# Mutations in a nanobody modelled against OmpR

The nanobody covers a patch of helices and adjoining loops on the transcriptional regulatory protein OmpR from the *Pseudomonas fluorescens* group, where arginines lie among small and hydrophobic residues. All structures and outcomes here are computed predictions, and none comes from an assay.

Target sequence: MLAFDDWRLDMVSHRLFHIDGEEVILSGADFALLKLFLDHPQEILDRDTIGNATRGRDLMPLDRIVDMAVSRLRQRLRDTEKPPRLIRTVRGSGYQLAATVVASNGH

Starting nanobody: QVQLQESGGGLVQAGGSLRLSCAASGSISSIDFMGWYRQAPGKQRELVAVIDDVNTDYADSVKGRFTISRDNAKNTVYLQMDSLRPEDTAVYYCNAIIYKYYFSSYWGQGTQVTVSS

Residues are numbered sequentially along each chain, without an antibody numbering scheme. Each mutant is built on and compared with the template, the best design up to that point. The first template is the starting nanobody, which has no reliably modelled binding position.

## Tyr58Leu

Tyr58Leu, in CDR2, improves predicted binding and is carried forward. The nanobody now takes a defined position, with a backbone hydrogen bond between Leu58 and target Arg64. Because this bond involves the backbone, and there is no reliable earlier pose to compare, it does not explain the preference for leucine.

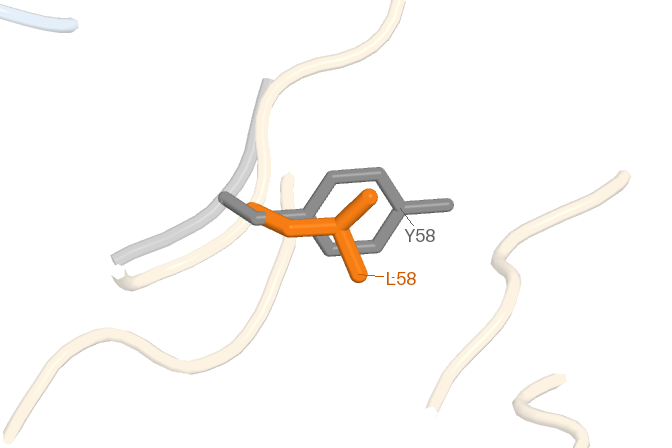
Tyr58Leu, with no target residue near enough to draw; in the close-ups, old side chains are gray, new ones orange and target residues blue. Throughout, dashed lines are the polar contacts of just the one model drawn; the description keeps to bonds found in a majority of the models.

## Asp32Glu

With Asp32Glu in CDR1, predicted binding is greatly improved, and this mutant becomes the template. Like aspartate, glutamate packs against target Ala29 and holds target Arg72 through a salt bridge and a backbone hydrogen bond. Its extra methylene probably supplies the reach for new hydrogen bonds to target Ser27 and the Ala29 backbone. CDR3 also resettles, bringing Tyr99 onto target Gly28 and Phe103 onto target Ala29 and Thr54, while Tyr99 and Tyr101 give up earlier contacts.

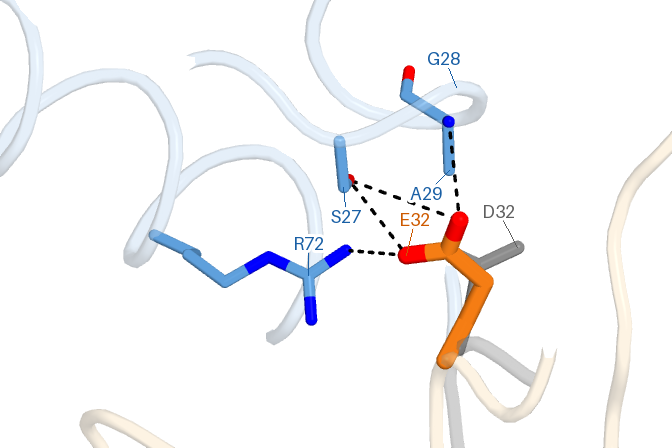
Asp32Glu with target Ser27, Gly28, Ala29 and Arg72.

## Tyr99Ile and Tyr102Ile

Together, the CDR3 mutations Tyr99Ile and Tyr102Ile sharply reduce predicted binding. Tyr99 lies against target Gly28, whereas Ile99 meets Ala29, and neither residue at 102 makes a lasting contact. Binder Phe103 leaves target Ala29, and binder Asp60 loses a salt bridge to target Arg64. A flat ring may suit the glycine surface better than a branched chain, although the pair does not isolate either mutation.

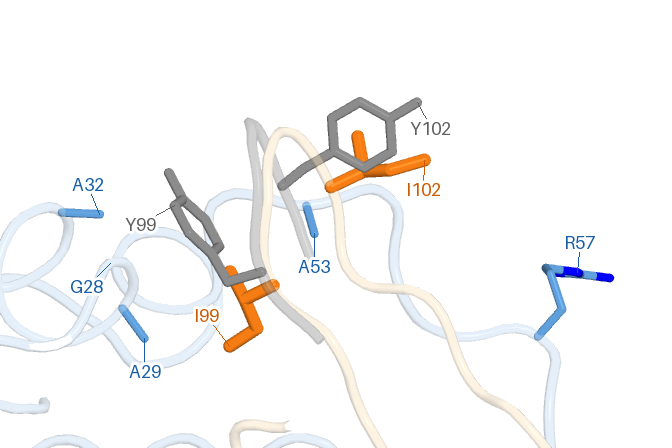
Tyr99Ile and Tyr102Ile with target Gly28, Ala29, Ala32, Ala53 and Arg57.

## Asp52Asn

Predicted binding is reduced by Asp52Asn in CDR2. Asparagine keeps the packing against target Met68 but cannot form aspartate's salt bridge to target Arg72, and binder Phe33 also loses contact with that arginine. Since the two side chains are nearly the same shape, the missing charge is the likely cause.

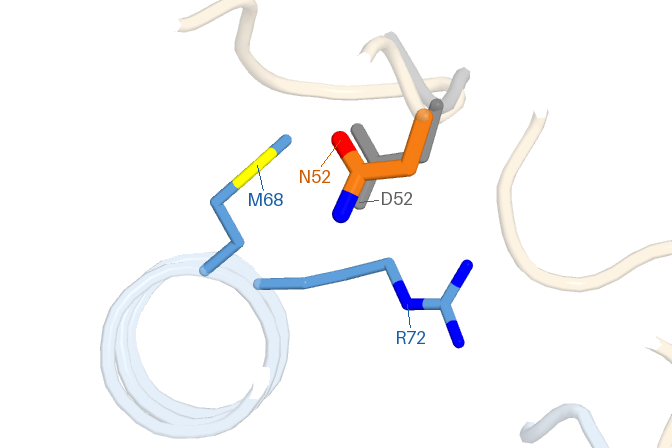
Asp52Asn with target Met68 and Arg72.

## Asp52Asn and Leu58Gly

Combining Asp52Asn with Leu58Gly greatly reduces predicted binding. Target Arg72 again loses its salt bridge with position 52 and its contact with binder Phe33. In addition, Gly58 only grazes target Arg64, to which Leu58 makes a backbone hydrogen bond. The loss exceeds that of Asp52Asn alone, suggesting that glycine adds a cost, perhaps by loosening the backbone.

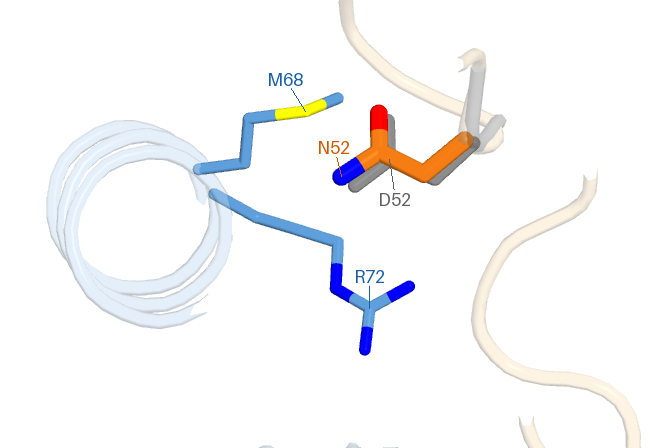
Asp52Asn, from the double mutant, with target Met68 and Arg72.

## Tyr102Gly

Tyr102Gly improves predicted binding and is retained in the template. The tyrosine has no persistent contact with the target, and glycine merely brushes target Thr54, Arg55 and Gly56. Such light contact explains little, but removing an unused ring may let CDR3 bend more comfortably beside this stretch.

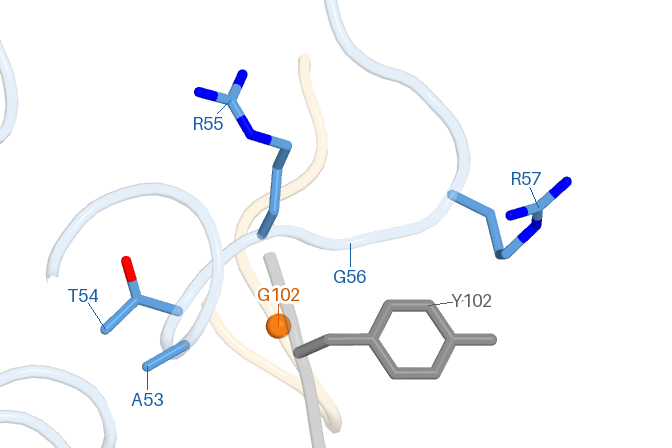
Tyr102Gly with target Ala53, Thr54, Arg55, Gly56 and Arg57.

## Phe33Ile

The CDR1 mutant Phe33Ile shows much reduced predicted binding. Phenylalanine packs against target Ile65, Met68, Ala69 and Arg72, while isoleucine only skims Ile65 and Arg72. Neighbouring Glu32 loses its backbone hydrogen bond to target Arg72, although binder Ser105 gains contact with target Asp58. Hydrophobicity alone appears insufficient, and this patch probably needs the breadth of the phenyl ring.

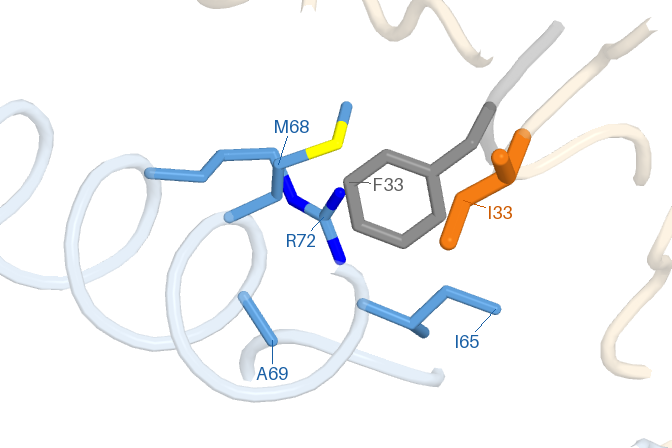
Phe33Ile with target Ile65, Met68, Ala69 and Arg72.

## Phe33His and Asp57Ile

When Phe33His is paired with Asp57Ile in CDR2, predicted binding is reduced. The smaller, polar histidine keeps target Met68 but leaves the rest of the phenylalanine's patch, instead touching target Met60 and hydrogen bonding to Asp58. Ile57 packs against target Arg64 and Met68 without aspartate's salt bridge to Arg64.

The nanobody shifts, bringing its Tyr37 onto target Leu59 and its Leu47 and Leu50's predecessor, Val50, onto target Met60. Binder Glu32 loses a hydrogen bond to the target Gly28 backbone, and binder Ile97 leaves target Ile65. Either mutation could be responsible.

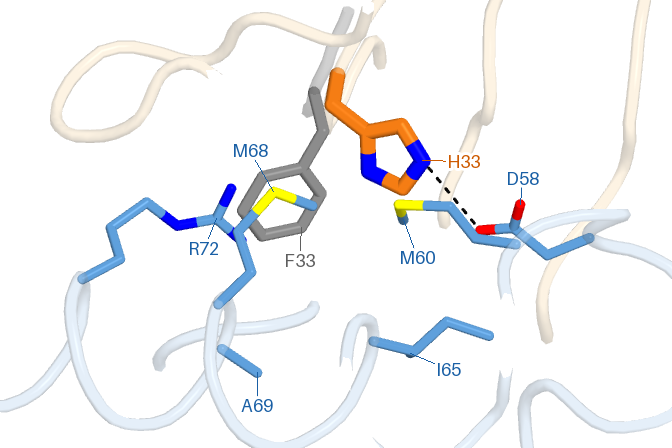
Phe33His, from the double mutant, with target Asp58, Met60, Ile65, Met68, Ala69 and Arg72.

## Glu32Asp

Glu32Asp, which restores the starting residue, reduces predicted binding by a wide margin. Aspartate keeps the contacts with target Ser27 and Arg72 and still packs against Ala29. It lacks the hydrogen bonds that glutamate makes in this template to the target backbone at Gly28 and Ala29. The charge is the same, so side-chain length probably accounts for the difference.

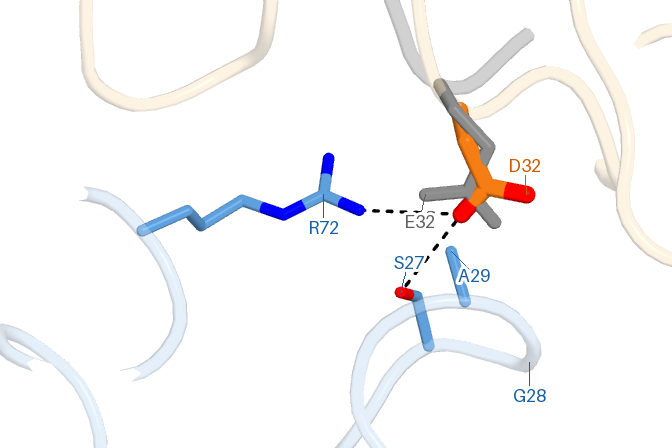
Glu32Asp with target Ser27, Gly28, Ala29 and Arg72.

## Asp53Gly

Predicted binding is strongly reduced with Asp53Gly in CDR2. Aspartate forms a salt bridge to target Arg76, whereas glycine has no stable contact. In CDR3, Tyr99 leaves target Ala29 and Ala32 as Phe103 gains target Arg55 and Gly56. The salt bridge may anchor this edge of the interface, though added loop flexibility could also contribute.

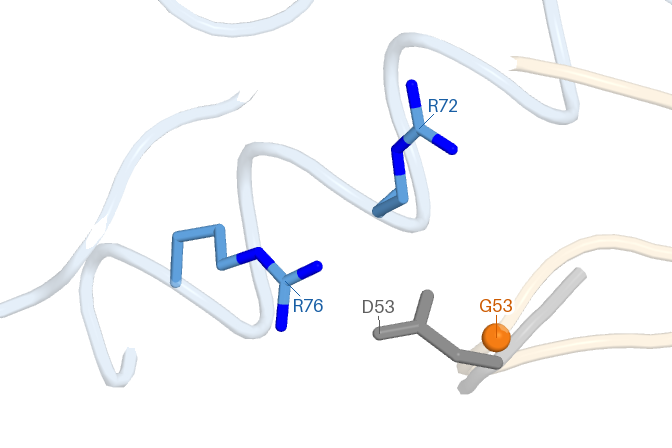
Asp53Gly with target Arg72 and Arg76.

## Asn55Tyr

Asn55Tyr, also in CDR2, leaves predicted binding much reduced. Asparagine packs against target Met68 and hydrogen bonds to Ser71. Tyrosine instead lies along target Ser71, Arg72 and Gln75, hydrogen bonding to Gln75. Binder Tyr37, Ile97 and Phe103 gain contacts, but Glu32 and Tyr99 both lose their hold on target Gly28. The bulky ring may displace the nanobody from a better fit.

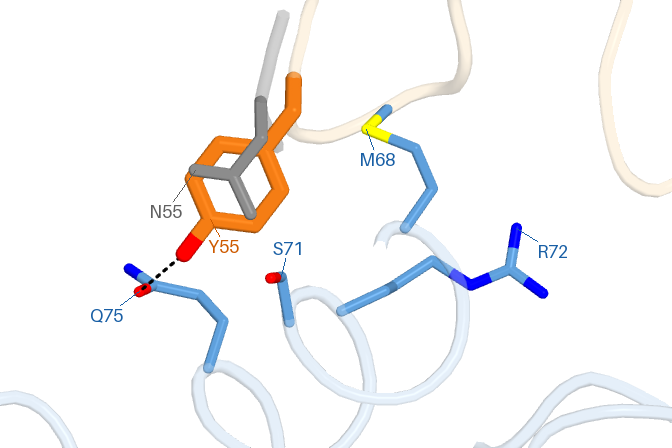
Asn55Tyr with target Met68, Ser71, Arg72 and Gln75.

## Asp52Leu

The Asp52Leu mutant has greatly reduced predicted binding. Aspartate contacts target Met68 and pairs with Arg72, but with leucine the nanobody can no longer be placed reliably. A hydrophobic side chain might suit the methionine, yet it offers the arginine no partner, consistent with the need for charge suggested by Asp52Asn.

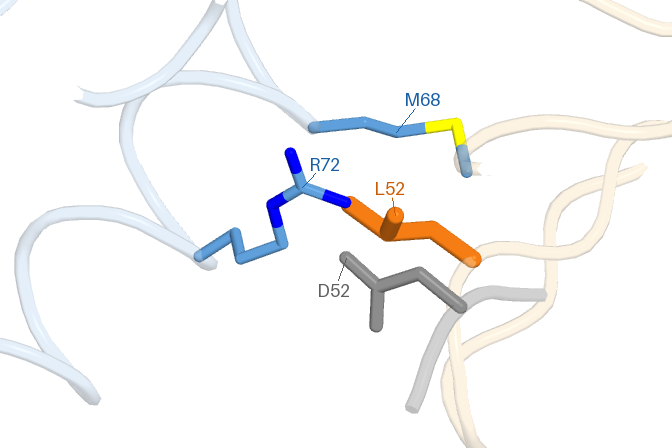
Asp52Leu with target Met68 and Arg72.

## Glu32Asp and Asn55Arg

Glu32Asp together with Asn55Arg markedly reduces predicted binding. No dependable pose remains, so the new contacts cannot be described. Glu32Asp is costly by itself, which leaves the effect of Arg55 uncertain. Replacing the compact binder asparagine at target Met68 and Ser71 with a long cation may be unfavorable so near target Arg72.

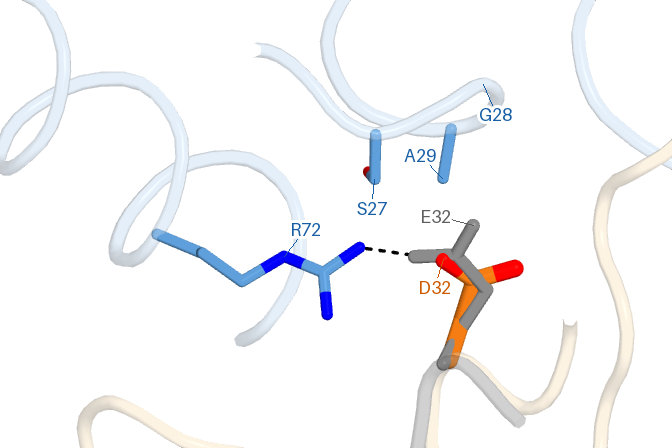
Glu32Asp, from the double mutant, with target Ser27, Gly28, Ala29 and Arg72.

## Ser105Lys

In the CDR3 mutant Ser105Lys, predicted binding is reduced. Serine makes only glancing contact with target Asp58, while lysine packs against target Asp58 and Leu59 without forming a salt bridge. The added contact does not account for the loss, although confining a flexible, charged side chain without pairing it may carry a cost.

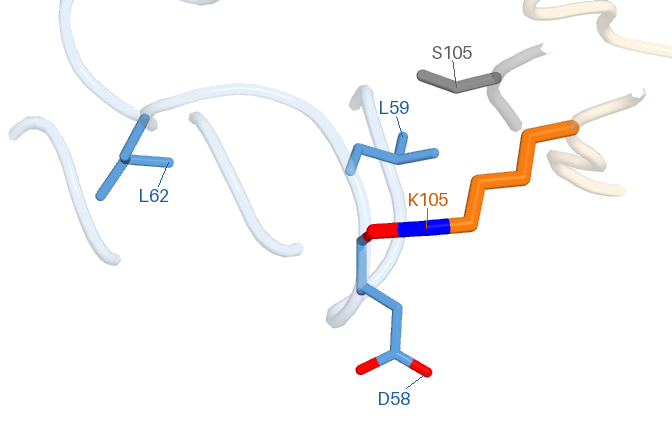
Ser105Lys with target Asp58, Leu59 and Leu62.

## Val54Ile and Thr56Ser

The CDR2 mutations Val54Ile and Thr56Ser jointly reduce predicted binding. Ile54 packs against target Arg72 and Gln75 as valine does, and Ser56, like threonine, hardly reaches target Met68. These contacts explain neither the loss nor which mutation causes it.

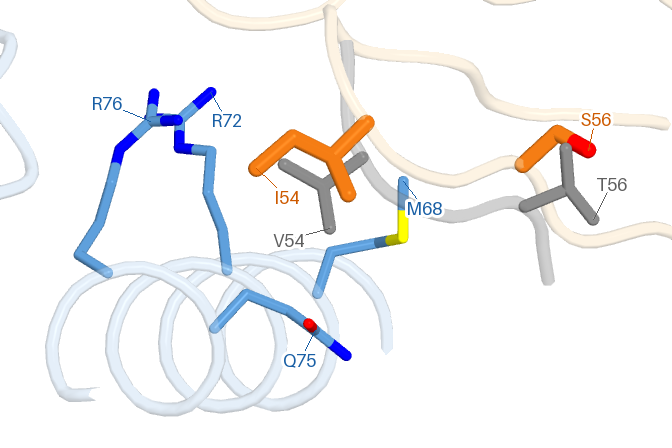
Val54Ile and Thr56Ser with target Met68, Arg72, Gln75 and Arg76.

## Asp52Lys

Asp52Lys causes a large reduction in predicted binding. The model gives no trustworthy placement for this mutant. Lysine puts a positive charge where aspartate pairs with target Arg72, so repulsion is plausible. Taken with the asparagine and leucine mutants, this points to a requirement for negative charge at position 52.

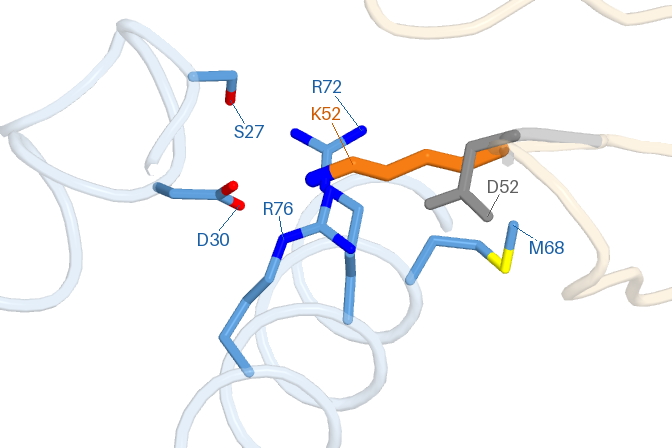
Asp52Lys, overlaid on the template's pose, with target Ser27, Asp30, Met68, Arg72 and Arg76.

## Asp53Tyr

With Asp53Tyr, predicted binding is heavily reduced. Tyrosine gives up the salt bridge to target Arg76, instead hydrogen bonding to target Ser27 and Asp30 and packing against Ser27 and Arg72. Binder Asp52 leaves target Met68, while binder Tyr37 gains target Pro61. Both glycine and tyrosine fare poorly at 53, so the lost ion pair is the simplest shared explanation.

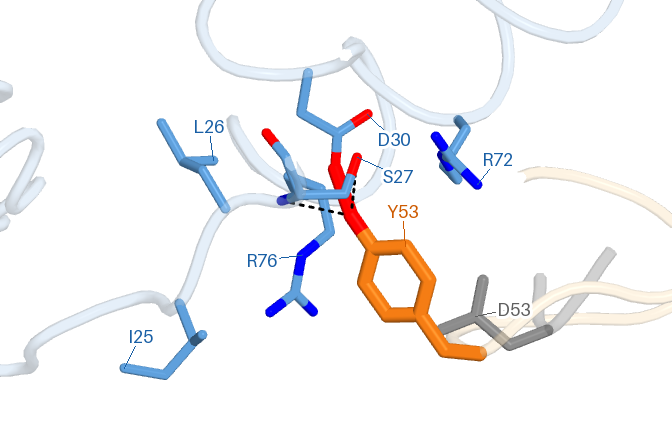
Asp53Tyr with target Ile25, Leu26, Ser27, Asp30, Arg72 and Arg76.

## Val50Leu and Tyr99Phe

Val50Leu in CDR2 and Tyr99Phe in CDR3 together improve predicted binding, and both are kept. Leu50 packs against target Met68 as valine does. Phe99 preserves the ring's contacts with target Gly28, Ala29 and Ala32 and adds Thr54. Binder Lys63 also no longer sits close to the like-charged target Arg64. Better nonpolar packing and less repulsion may both help, but neither mutation is tested alone.

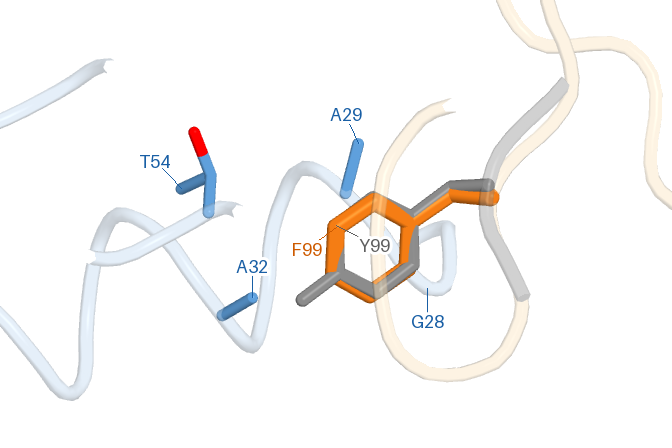
Tyr99Phe, from the double mutant, with target Gly28, Ala29, Ala32 and Thr54.

## The final design

The best design carries Asp32Glu, Val50Leu, Tyr58Leu, Tyr99Phe and Tyr102Gly. Its predicted binding is greatly improved over the start, and its interface is modelled with confidence.

Final nanobody: QVQLQESGGGLVQAGGSLRLSCAASGSISSIEFMGWYRQAPGKQRELVALIDDVNTDLADSVKGRFTISRDNAKNTVYLQMDSLRPEDTAVYYCNAIIFKYGFSSYWGQGTQVTVSS

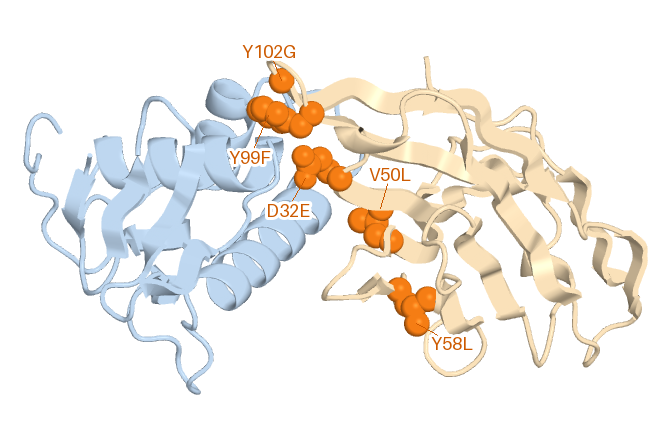
The final complex, with the target pale blue, the binder pale orange and side chains that differ from the start as orange spheres.

## What the predictions favor against OmpR

The predictions favor acidic side chains facing the target's arginines. Binder Glu32 and Asp52 pair with Arg72, and Asp53 pairs with Arg76. Position 32 appears to need glutamate's length to reach the target backbone at Gly28 and Ala29. Binder Asp57 pairs with target Arg64, though it is never changed alone, and Leu58 adds a backbone hydrogen bond there.

On the nonpolar surfaces, the models favor binder Phe33 over target Ile65, Met68 and Ala69. They also support an aromatic ring at 99 against target Gly28, Ala29 and Ala32, and leucine at 50 against Met68, although that evidence comes from paired mutations. Compact residues are preferred at binder 55, where asparagine bonds to target Ser71, and at 102, where glycine does better than tyrosine. Binder Tyr37, Leu47, Ile97 and Phe103 cover the target loop from Gly56 to Pro61 but are untested.

The predictions argue against removing the charge at 52 or 53, shortening Glu32, replacing the Phe33 ring with isoleucine, or adding bulk at 55 or lysine at 105. New contacts at these positions do not make up for disturbing the charge pairs and the close fit of the modelled interface.